# Designing an antibody Fv against a Rhizobium DUF982 protein

The target was a DUF982 domain-containing protein from Rhizobium.

Target sequence: MSAIGWLVVLVERNQAVYIIASAEDALDLLFSDWPVNSGLPFILAMEACGGAATGAVTEEEAQFAFLAAAMDARVPFDFPK

Starting Fv, numbered sequentially along each chain: VH: QVQLVQSGAEVKKPGSSVKVSCKASGGASNIYNLSWVRQAPGQGLEWMGWINAGNGGTNYAQKFQGRVIITADESSNTAYMELNSLKSEDTAVYYCAKWVTKYAELEGELVNEQVMIWGQGTMVTVSS VL: DIVLTQTPLSLPVSLGDQASISCRSSQSLDDGYPPNPLHWYLQKPGQSPKLLIYKVSRRASGVPDRFSGSGSGTDFTLKISRVEAEDLGVYFCSQDDYDRRMTFGAGTKLELK

In silico complex, binder last:
């Protein structure tokens, strides 16, 4: 289910596609299959996605932080057409 | 399907070292967040450390700090755990394990699931 | 380090019984990343552990609905509504925190009376 304010994001890695429709989806990917584990964009994404999961941060803010971390880590992403 | 395949059993003498390999294969496999866990005969599970092969980052359990070295070769998608200065109490099965995110269908909808995938285990026996 | 205490350590049952296993953590697992990172595994002799429940209550793929998990903070429970022969073995709870450090409970052996 897509959260309010979160656009569905397709993250492509090694010919696999991950569907990210919420901060929780993003947090799962950041925890399990992210190519870095440090650096400011990664830490900010973890904090924003965690904050959105608890309601302290909006899903839109979490999405922005996640996409910035993806750009920093050179993880490709796209949006459904 | 992602699989973790480990190297074969080893018999070692006290004071020596062992290096166990763990190769990730199948699907969109990677070794970005891979842990090593051991289990002595009849005992529980004991986390040793983890590695992210993307940036080489590692973290070790305090008990093993200074004796364990975890490395990875991203090109071969293989992680390694080396345990030095072996003692009889290091006799155990050594596992590699990682979380994998995968898609599944639930009632006609595509959802993300997390699964912990374990290697088959490598028995290391330390005896004089 | 977070210590996980499982009770009981041995749980003799008859087939068809309900079973309940407790896992208590030495400190709250509320780490700002809900749900709590508390997981349950079943290990049979000579095999690797197999994930049953992740994030407290989420059943892994292929796990029957007779398995359920609940709890929060420091107190967590795994329940089996009707024990079958394939459910026998050793159950472990585990946690992995924000720093990716893992700890495990000592295990609960589910065995026939």
């Amino acid at each position: 289910m897509s959260a309010i304010g979160w656009l569905v994001v397709l993250v492509e890695r090694n010919q696999a596609v991950y569907i990210i429709a919420s901060a929780e989806d993003a947090l799962d990917l950041l925890f399990s299959d992210w190519p870095v584990n440090s650096g400011l964009p990664f830490i900010l994404a973890m904090e924003a996605c965690g904050g959105a999961a608890t309601g302290a941060v909006t899903e839109e803010e979490a999405q922005f932080a996640f996409l910035a971390a993806a750009m920093d880590a050179r993880v490709p992403f796209d949006f459904p057409k | 399907q992602v699989q973790l395949v480990q190297s074969g059993a080893e018999v070692k003498k006290p004071g020596s070292s062992v290096k166990v390999s763990c190769k990730a294969s199948g699907g969109a496999s990677n070794i970005y967040n891979l842990s090593w866990v051991r289990q002595a005969p009849g005992q529980g599970l004991e986390w040793m450390g983890w590695i992210n092969a993307g940036n080489g980052g590692t973290n070790y359990a305090q008990k093993f700090q200074g004796r364990v070295i975890i490395t990875a070769d991203e090109s071969s998608n293989t992680a390694y755990m080396e345990l030095n200065s072996l003692k009889s109490e290091d006799t155990a099965v050594y596992y590699c394990a990682k979380w994998v995110t995968k898609y599944a269908e639930l009632e006609g909808e595509l959802v993300n699931e997390q699964v912990m995938i374990w290697g088959q285990g490598t028995m290391v026996t330390v005896s004089s | 380090d977070i210590v996980l205490t499982q009770t009981p350590l041995s749980l003799p049952v008859s087939l068809g019984d309900q079973a309940s296993i407790s896992c208590r953590s030495s400190q709250s697992l509320d780490d700002g990343y809900p749900p709590n990172p508390l997981h349950w595994y079943l290990q049979k002799p000579g095999q690797s552990p197999k994930l049953l429940i992740y994030k407290v209550s989420r059943r892994a793929s292929g796990v029957p609905d007779r398995f359920s998990g609940s709890g929060s903070g420091t107190d967590f429970t795994l329940k089996i509504s009707r024990v079958e022969a394939e459910d026998l073995g050793v159950y472990f709870c585990s946690q992995d925190d924000y720093d990716r450090r893992m700890t495990f409970g000592a295990g609960t052996k589910l065995e026939l009376k």

Every structure and binding outcome described here was predicted by computation, and none was measured.

## The heavy-chain loops

The first candidate carried H:N112→F in CDR-H3 and was a poorer predicted binder than the starting design. (H: and L: mark the binder's heavy and light chains; target residues have no prefix.) The asparagine had hydrogen-bonded to the backbone of I19, and with phenylalanine the Fv could not be placed reliably. A nonpolar ring may have suited the nearby acidic D25 and D28 poorly. The starting design remained the reference, the best design so far, on which each new candidate was built.

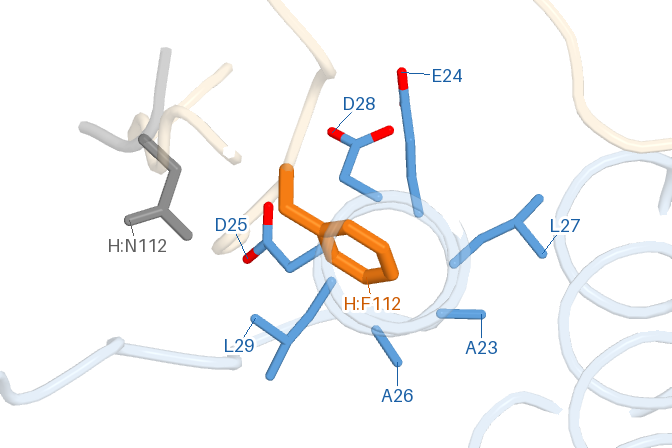
H:N112→F overlaid on the reference pose near E24, D25 and D28, with the old side chain gray, the new one orange and target residues blue. Dashes in these pictures mark polar contacts in a single prediction; the text goes by what most predictions agree on, which may be fewer bonds.

H:Y32→I, in CDR-H1, was expected to reduce affinity. The tyrosine had rested against the target loop residues R13, D33, W34 and P35, whereas the candidate had no dependable binding geometry. A smaller, branched side chain probably could not cover the same surface as the ring.

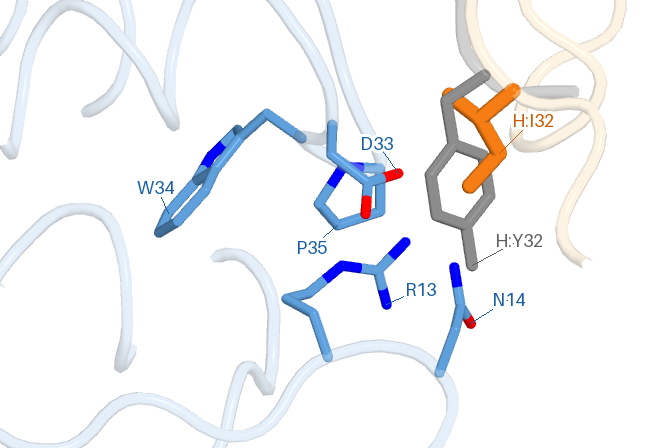
H:Y32→I with R13, D33, W34 and P35.

With H:G54→F in CDR-H2, the modelled interface deteriorated. Glycine had only grazed P35, and the candidate's placement was uncertain. With so little contact to lose, the cost may have come from added bulk or from the loss of glycine's backbone freedom.

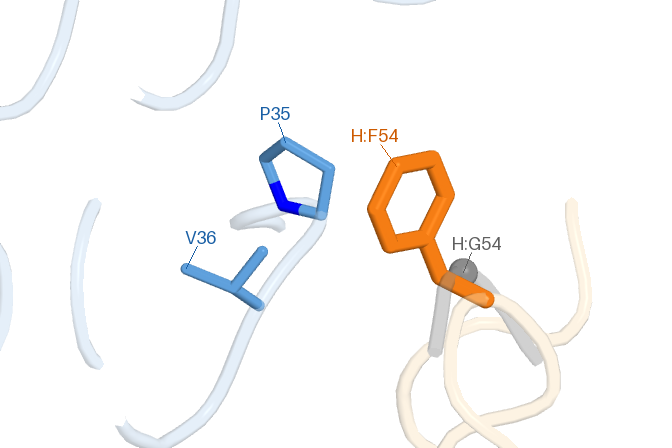
H:G54→F beside P35 and V36.

## Heavy- and light-chain contacts together

The pair H:N112→I and L:R58→H was predicted to destabilize the complex. In the reference, H:N112 bonded to the I19 backbone, and L:R58 in CDR-L2 formed a salt bridge with E24 on a target helix. Isoleucine has no side-chain hydrogen-bonding group and histidine is mostly uncharged, so either edit could have hurt. No trustworthy arrangement emerged to check this.

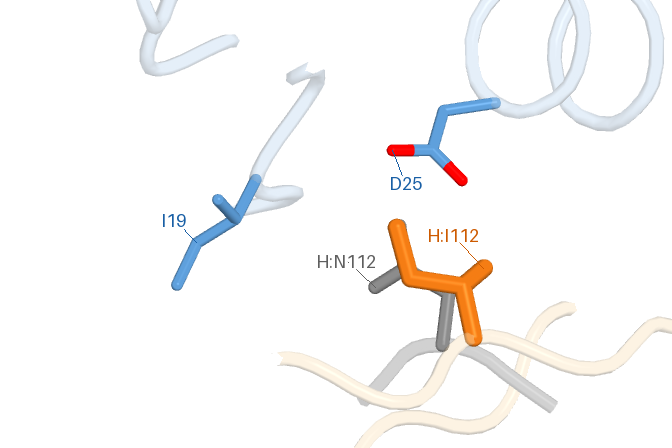
H:N112→I overlaid on the reference pose, with I19 and D25.

Combining H:N52→I with L:P35→V gave a poorer predicted binder, again without a well-defined complex. H:N52 in CDR-H2 had hydrogen-bonded to the backbone of W34, while L:P35 in CDR-L1 had made only a glancing contact with E24. Losing the polar bond was a plausible cause, but so was removing a proline that constrained its loop.

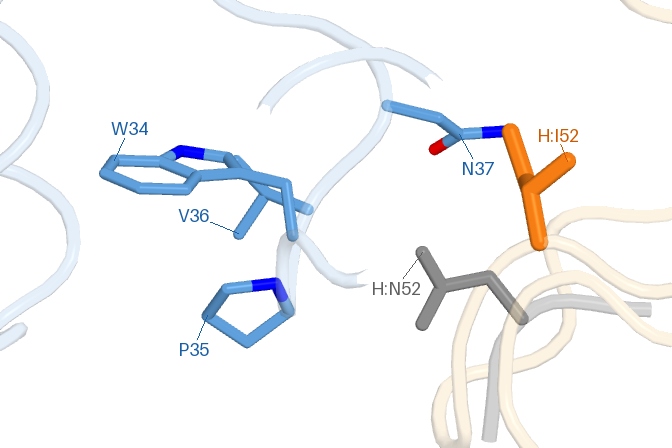
H:N52→I overlaid on the reference pose beside W34, P35, V36 and N37.

H:Y32→K together with L:R58→T was expected to reduce affinity. These edits removed the ring lying against R13 and the D33–P35 stretch, along with the charge that paired with E24. The new contacts could not be read with confidence. Both positions had appeared in earlier unfavorable candidates, although the share of each edit here was unknown.

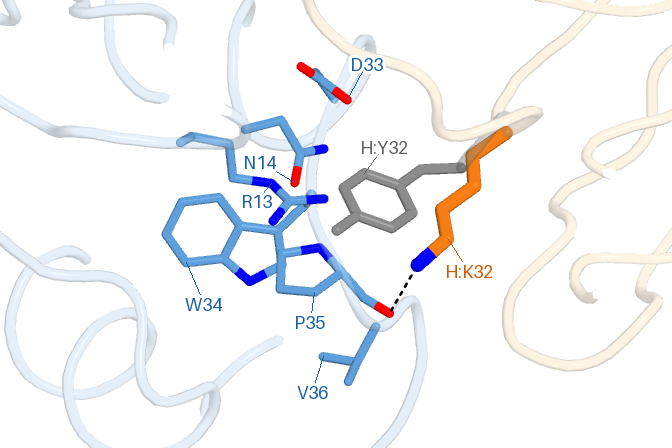
H:Y32→K among R13, N14, D33, W34 and P35.

## The P35–N37 loop and its surroundings

H:N55→D, in CDR-H2, was predicted to stabilize the complex greatly, and this candidate became the reference. Asparagine had made a hydrogen bond to N37. Aspartate bonded to the N37 backbone, packed against V36, and formed a main-chain hydrogen bond with the backbone of P35. Elsewhere, L:D96 gained contact with F31.

The two side chains are almost the same size, but a carboxylate is a stronger acceptor for backbone NH groups. That difference probably seated CDR-H2 more closely against the target loop.

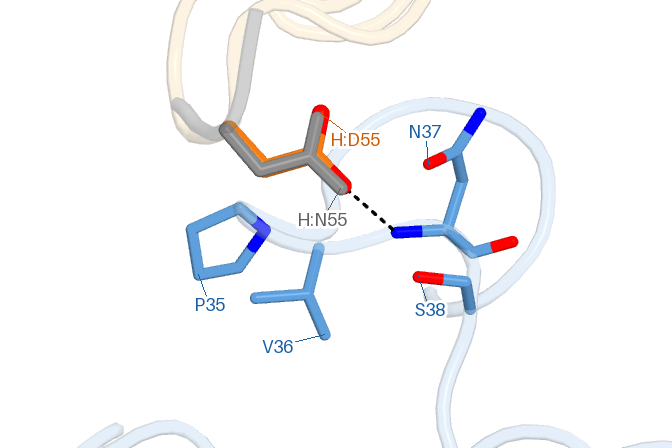
H:N55→D with P35, V36, N37 and S38.

The modelled interface deteriorated when L:G32→L and L:R100→N were made on this new reference. L:R100 in CDR-L3 had hydrogen-bonded to the L30 backbone and lain against F31, whereas asparagine merely brushed F31 and N37. In CDR-L1, glycine's faint contact with G50 gave way to a leucine with no consistent partner. The loss of arginine's reach seemed the likelier cause, though neither edit was tested alone.

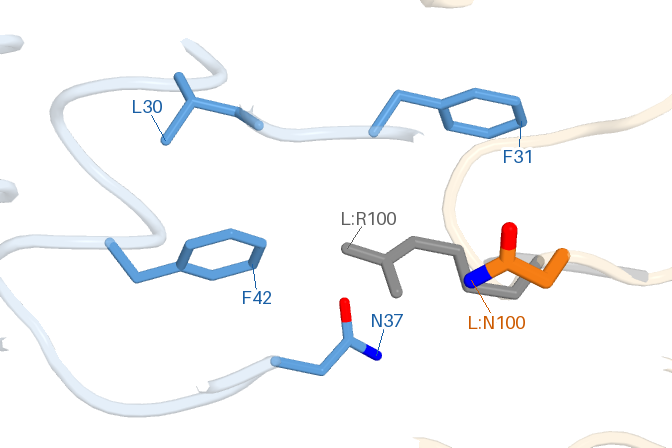
L:R100→N with L30, F31, N37 and F42.

## CDR-H3, CDR-L1 and CDR-H2

H:N112→R with L:Y33→V left predicted affinity about the same, so the reference was kept. Arginine exchanged the bond to the I19 backbone for packing and salt bridges with D25 and D28, while H:Y103 picked up a hydrogen bond to that backbone. In CDR-L1, tyrosine's contact with M46 was replaced by valine's with L27. A gain from charge pairing may have been offset by the loss of the ring, but both edits could also have been neutral.

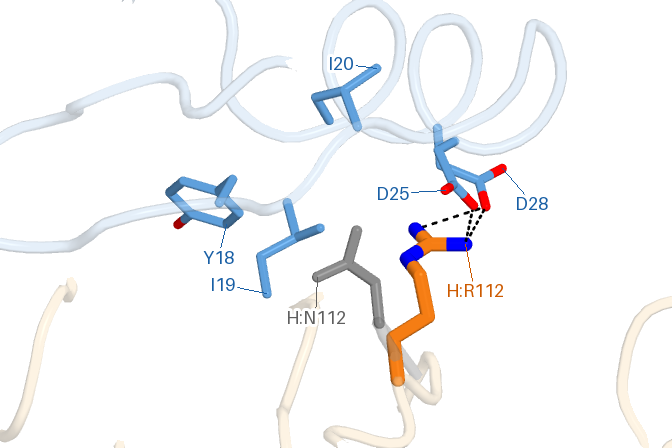
H:N112→R near Y18, I19, D25 and D28.

The candidate bearing H:G54→Q and H:D55→N was a far poorer predicted binder. No reliable complex was found in place of the one in which H:G54 skimmed P35 and H:D55 held P35, V36 and N37. Undoing the earlier aspartate edit could by itself explain a large loss, so the effect of glutamine remained unclear.

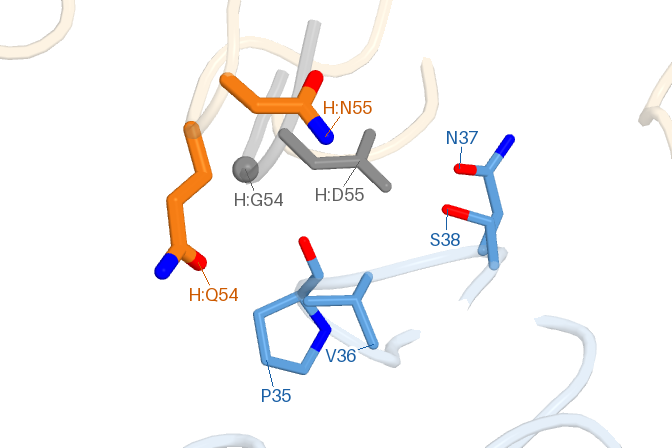
H:G54→Q and H:D55→N beside P35, V36, N37 and S38.

Pairing H:N112→R with L:D31→G was expected to enhance affinity, and both edits were carried into the reference. Arginine again traded the I19 bond for packing and salt bridges with D25 and D28, and H:Y103 again bonded to the I19 backbone. L:31 had no lasting target contact before or after, although L:P35 in the same loop now packed against L27.

A positive side chain was a natural match for this acidic helix. Glycine may also have helped, by relaxing CDR-L1 or by removing a negative charge near an acidic target, so the credit belonged to the pair.

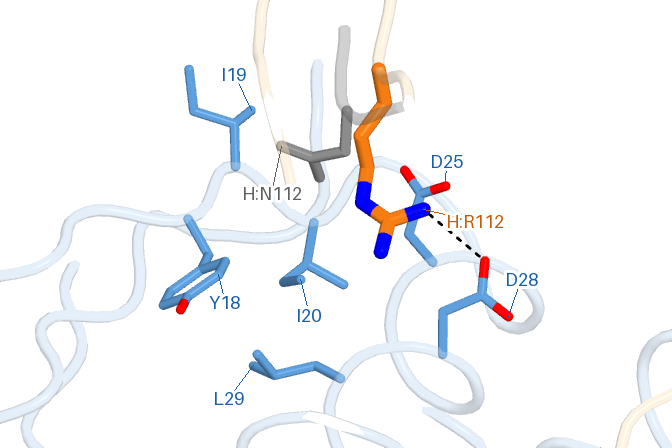
H:N112→R with I19, D25, D28 and L29.

H:G54→K was predicted to destabilize the complex. Lysine made fuller contact with P35 than glycine had, and H:N52 gained packing against N37. However, the neighboring H:D55 lost both its main-chain bond to P35 and its contact with V36. Together with the phenylalanine result, this suggested that a large side chain here disturbed the fit of the loop, even when it added contact of its own.

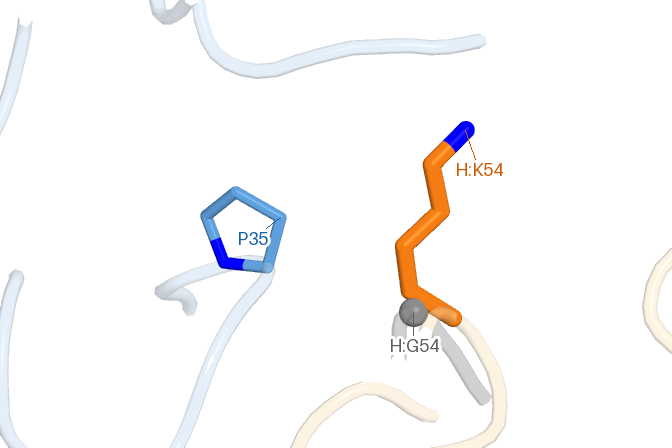
H:G54→K next to P35.

With H:D55→H, the modelled interface deteriorated sharply. Histidine still lay against V36, but the hydrogen bonds to the backbones of P35 and N37 disappeared, as did a bond from L:R100 to N37. Since both asparagine and histidine fell well short of aspartate, the position appeared to need a compact, negatively charged acceptor.

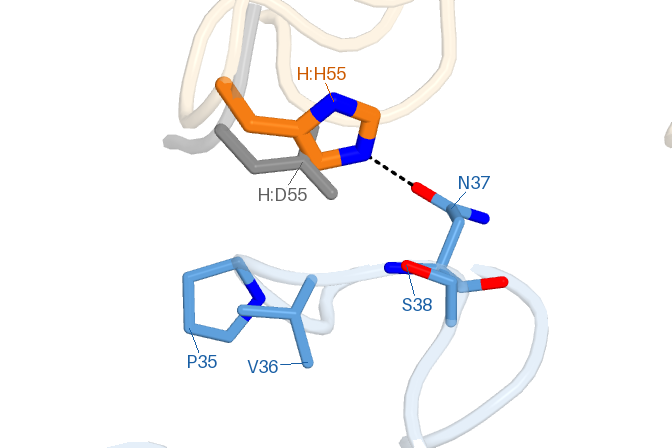
H:D55→H with P35, V36, N37 and S38.

## Around D28, F31 and M46

H:Q114→R, in CDR-H3, produced a better predicted binder, which became the reference. Glutamine had simply packed against D28. Arginine kept that contact and added a salt bridge to D28 and a hydrogen bond to S32. Elsewhere, H:N52 gained packing with N37 and L:P35 with A53, while L:R100 lost its bonds to the backbones of L30 and F31. Better charge pairing along the helix probably helped outweigh those losses.

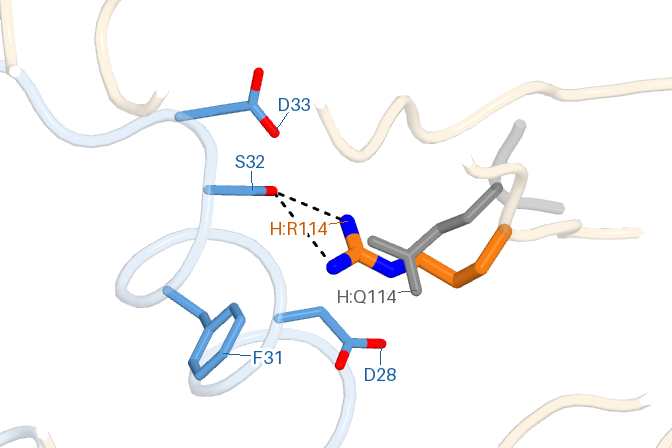
H:Q114→R with D28, F31, S32 and D33.

L:Y98→G, in CDR-L3, made no appreciable difference to predicted affinity and was not adopted. Tyrosine had leaned on M46, which glycine scarcely reached. That a whole ring could go suggested that this contact contributed little overall.

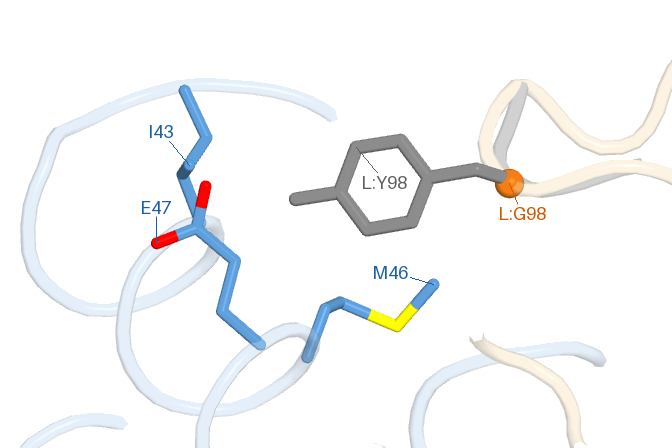
L:Y98→G near I43, M46 and E47.

After L:D96→Y, also in CDR-L3, the predicted stability of the complex was essentially unchanged, and the reference stood. Aspartate and tyrosine both packed against F31. The larger ring found no additional partner, which may explain why such different side chains fared alike.

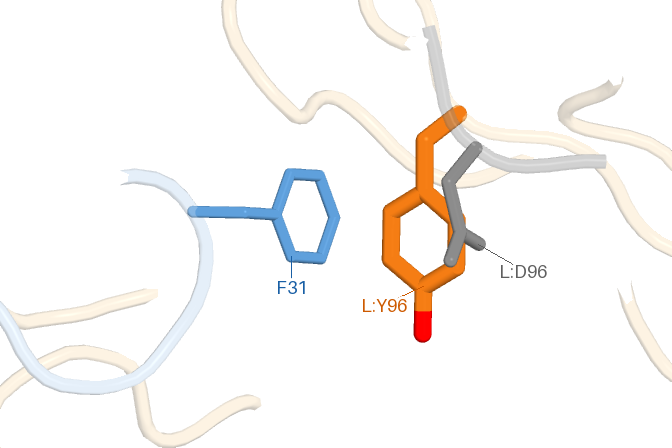
L:D96→Y beside F31.

## The interface as a whole

The best design carried H:N55→D, H:N112→R, H:Q114→R and L:D31→G. It was a far better predicted binder than the starting Fv, and its interface was modelled with confidence.

Final sequence: VH: QVQLVQSGAEVKKPGSSVKVSCKASGGASNIYNLSWVRQAPGQGLEWMGWINAGDGGTNYAQKFQGRVIITADESSNTAYMELNSLKSEDTAVYYCAKWVTKYAELEGELVRERVMIWGQGTMVTVSS VL: DIVLTQTPLSLPVSLGDQASISCRSSQSLDGGYPPNPLHWYLQKPGQSPKLLIYKVSRRASGVPDRFSGSGSGTDFTLKISRVEAEDLGVYFCSQDDYDRRMTFGAGTKLELK

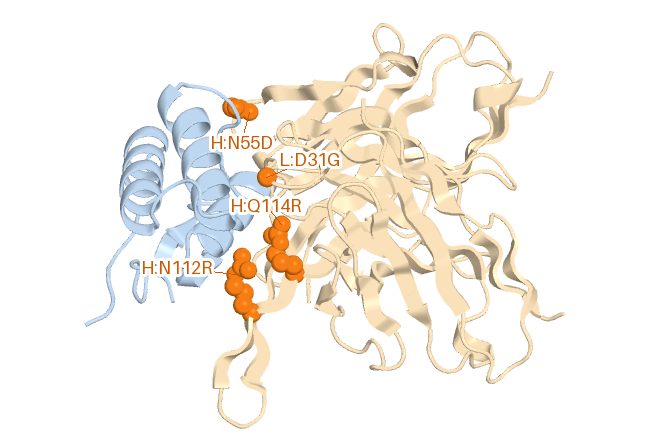
The whole final complex, with the target pale blue, the binder pale orange and side chains that differ from the start as orange spheres.

The predictions favored a binder that gripped the target's D33–N37 loop and offered positive charge to its acidic helix. On the loop, the clearest preference was for aspartate at H:55, with glycine beside it at H:54 and tyrosine at H:32. Keeping a hydrogen-bonding asparagine at H:52 also looked prudent.

Along the helix, the favored design placed arginine at H:114 against D28 and arginine at H:112 against D25 and D28, the latter supported only in combination with L:G31. It also retained the salt bridges from L:K55 and L:R58 to E24, and the long side chain of L:R100 against F31. L:96 and L:98 tolerated the very different residues tried there.

The predictions argued against large side chains at H:54, asparagine or histidine at H:55, hydrophobic residues at H:112, and removing the aromatic ring at H:32.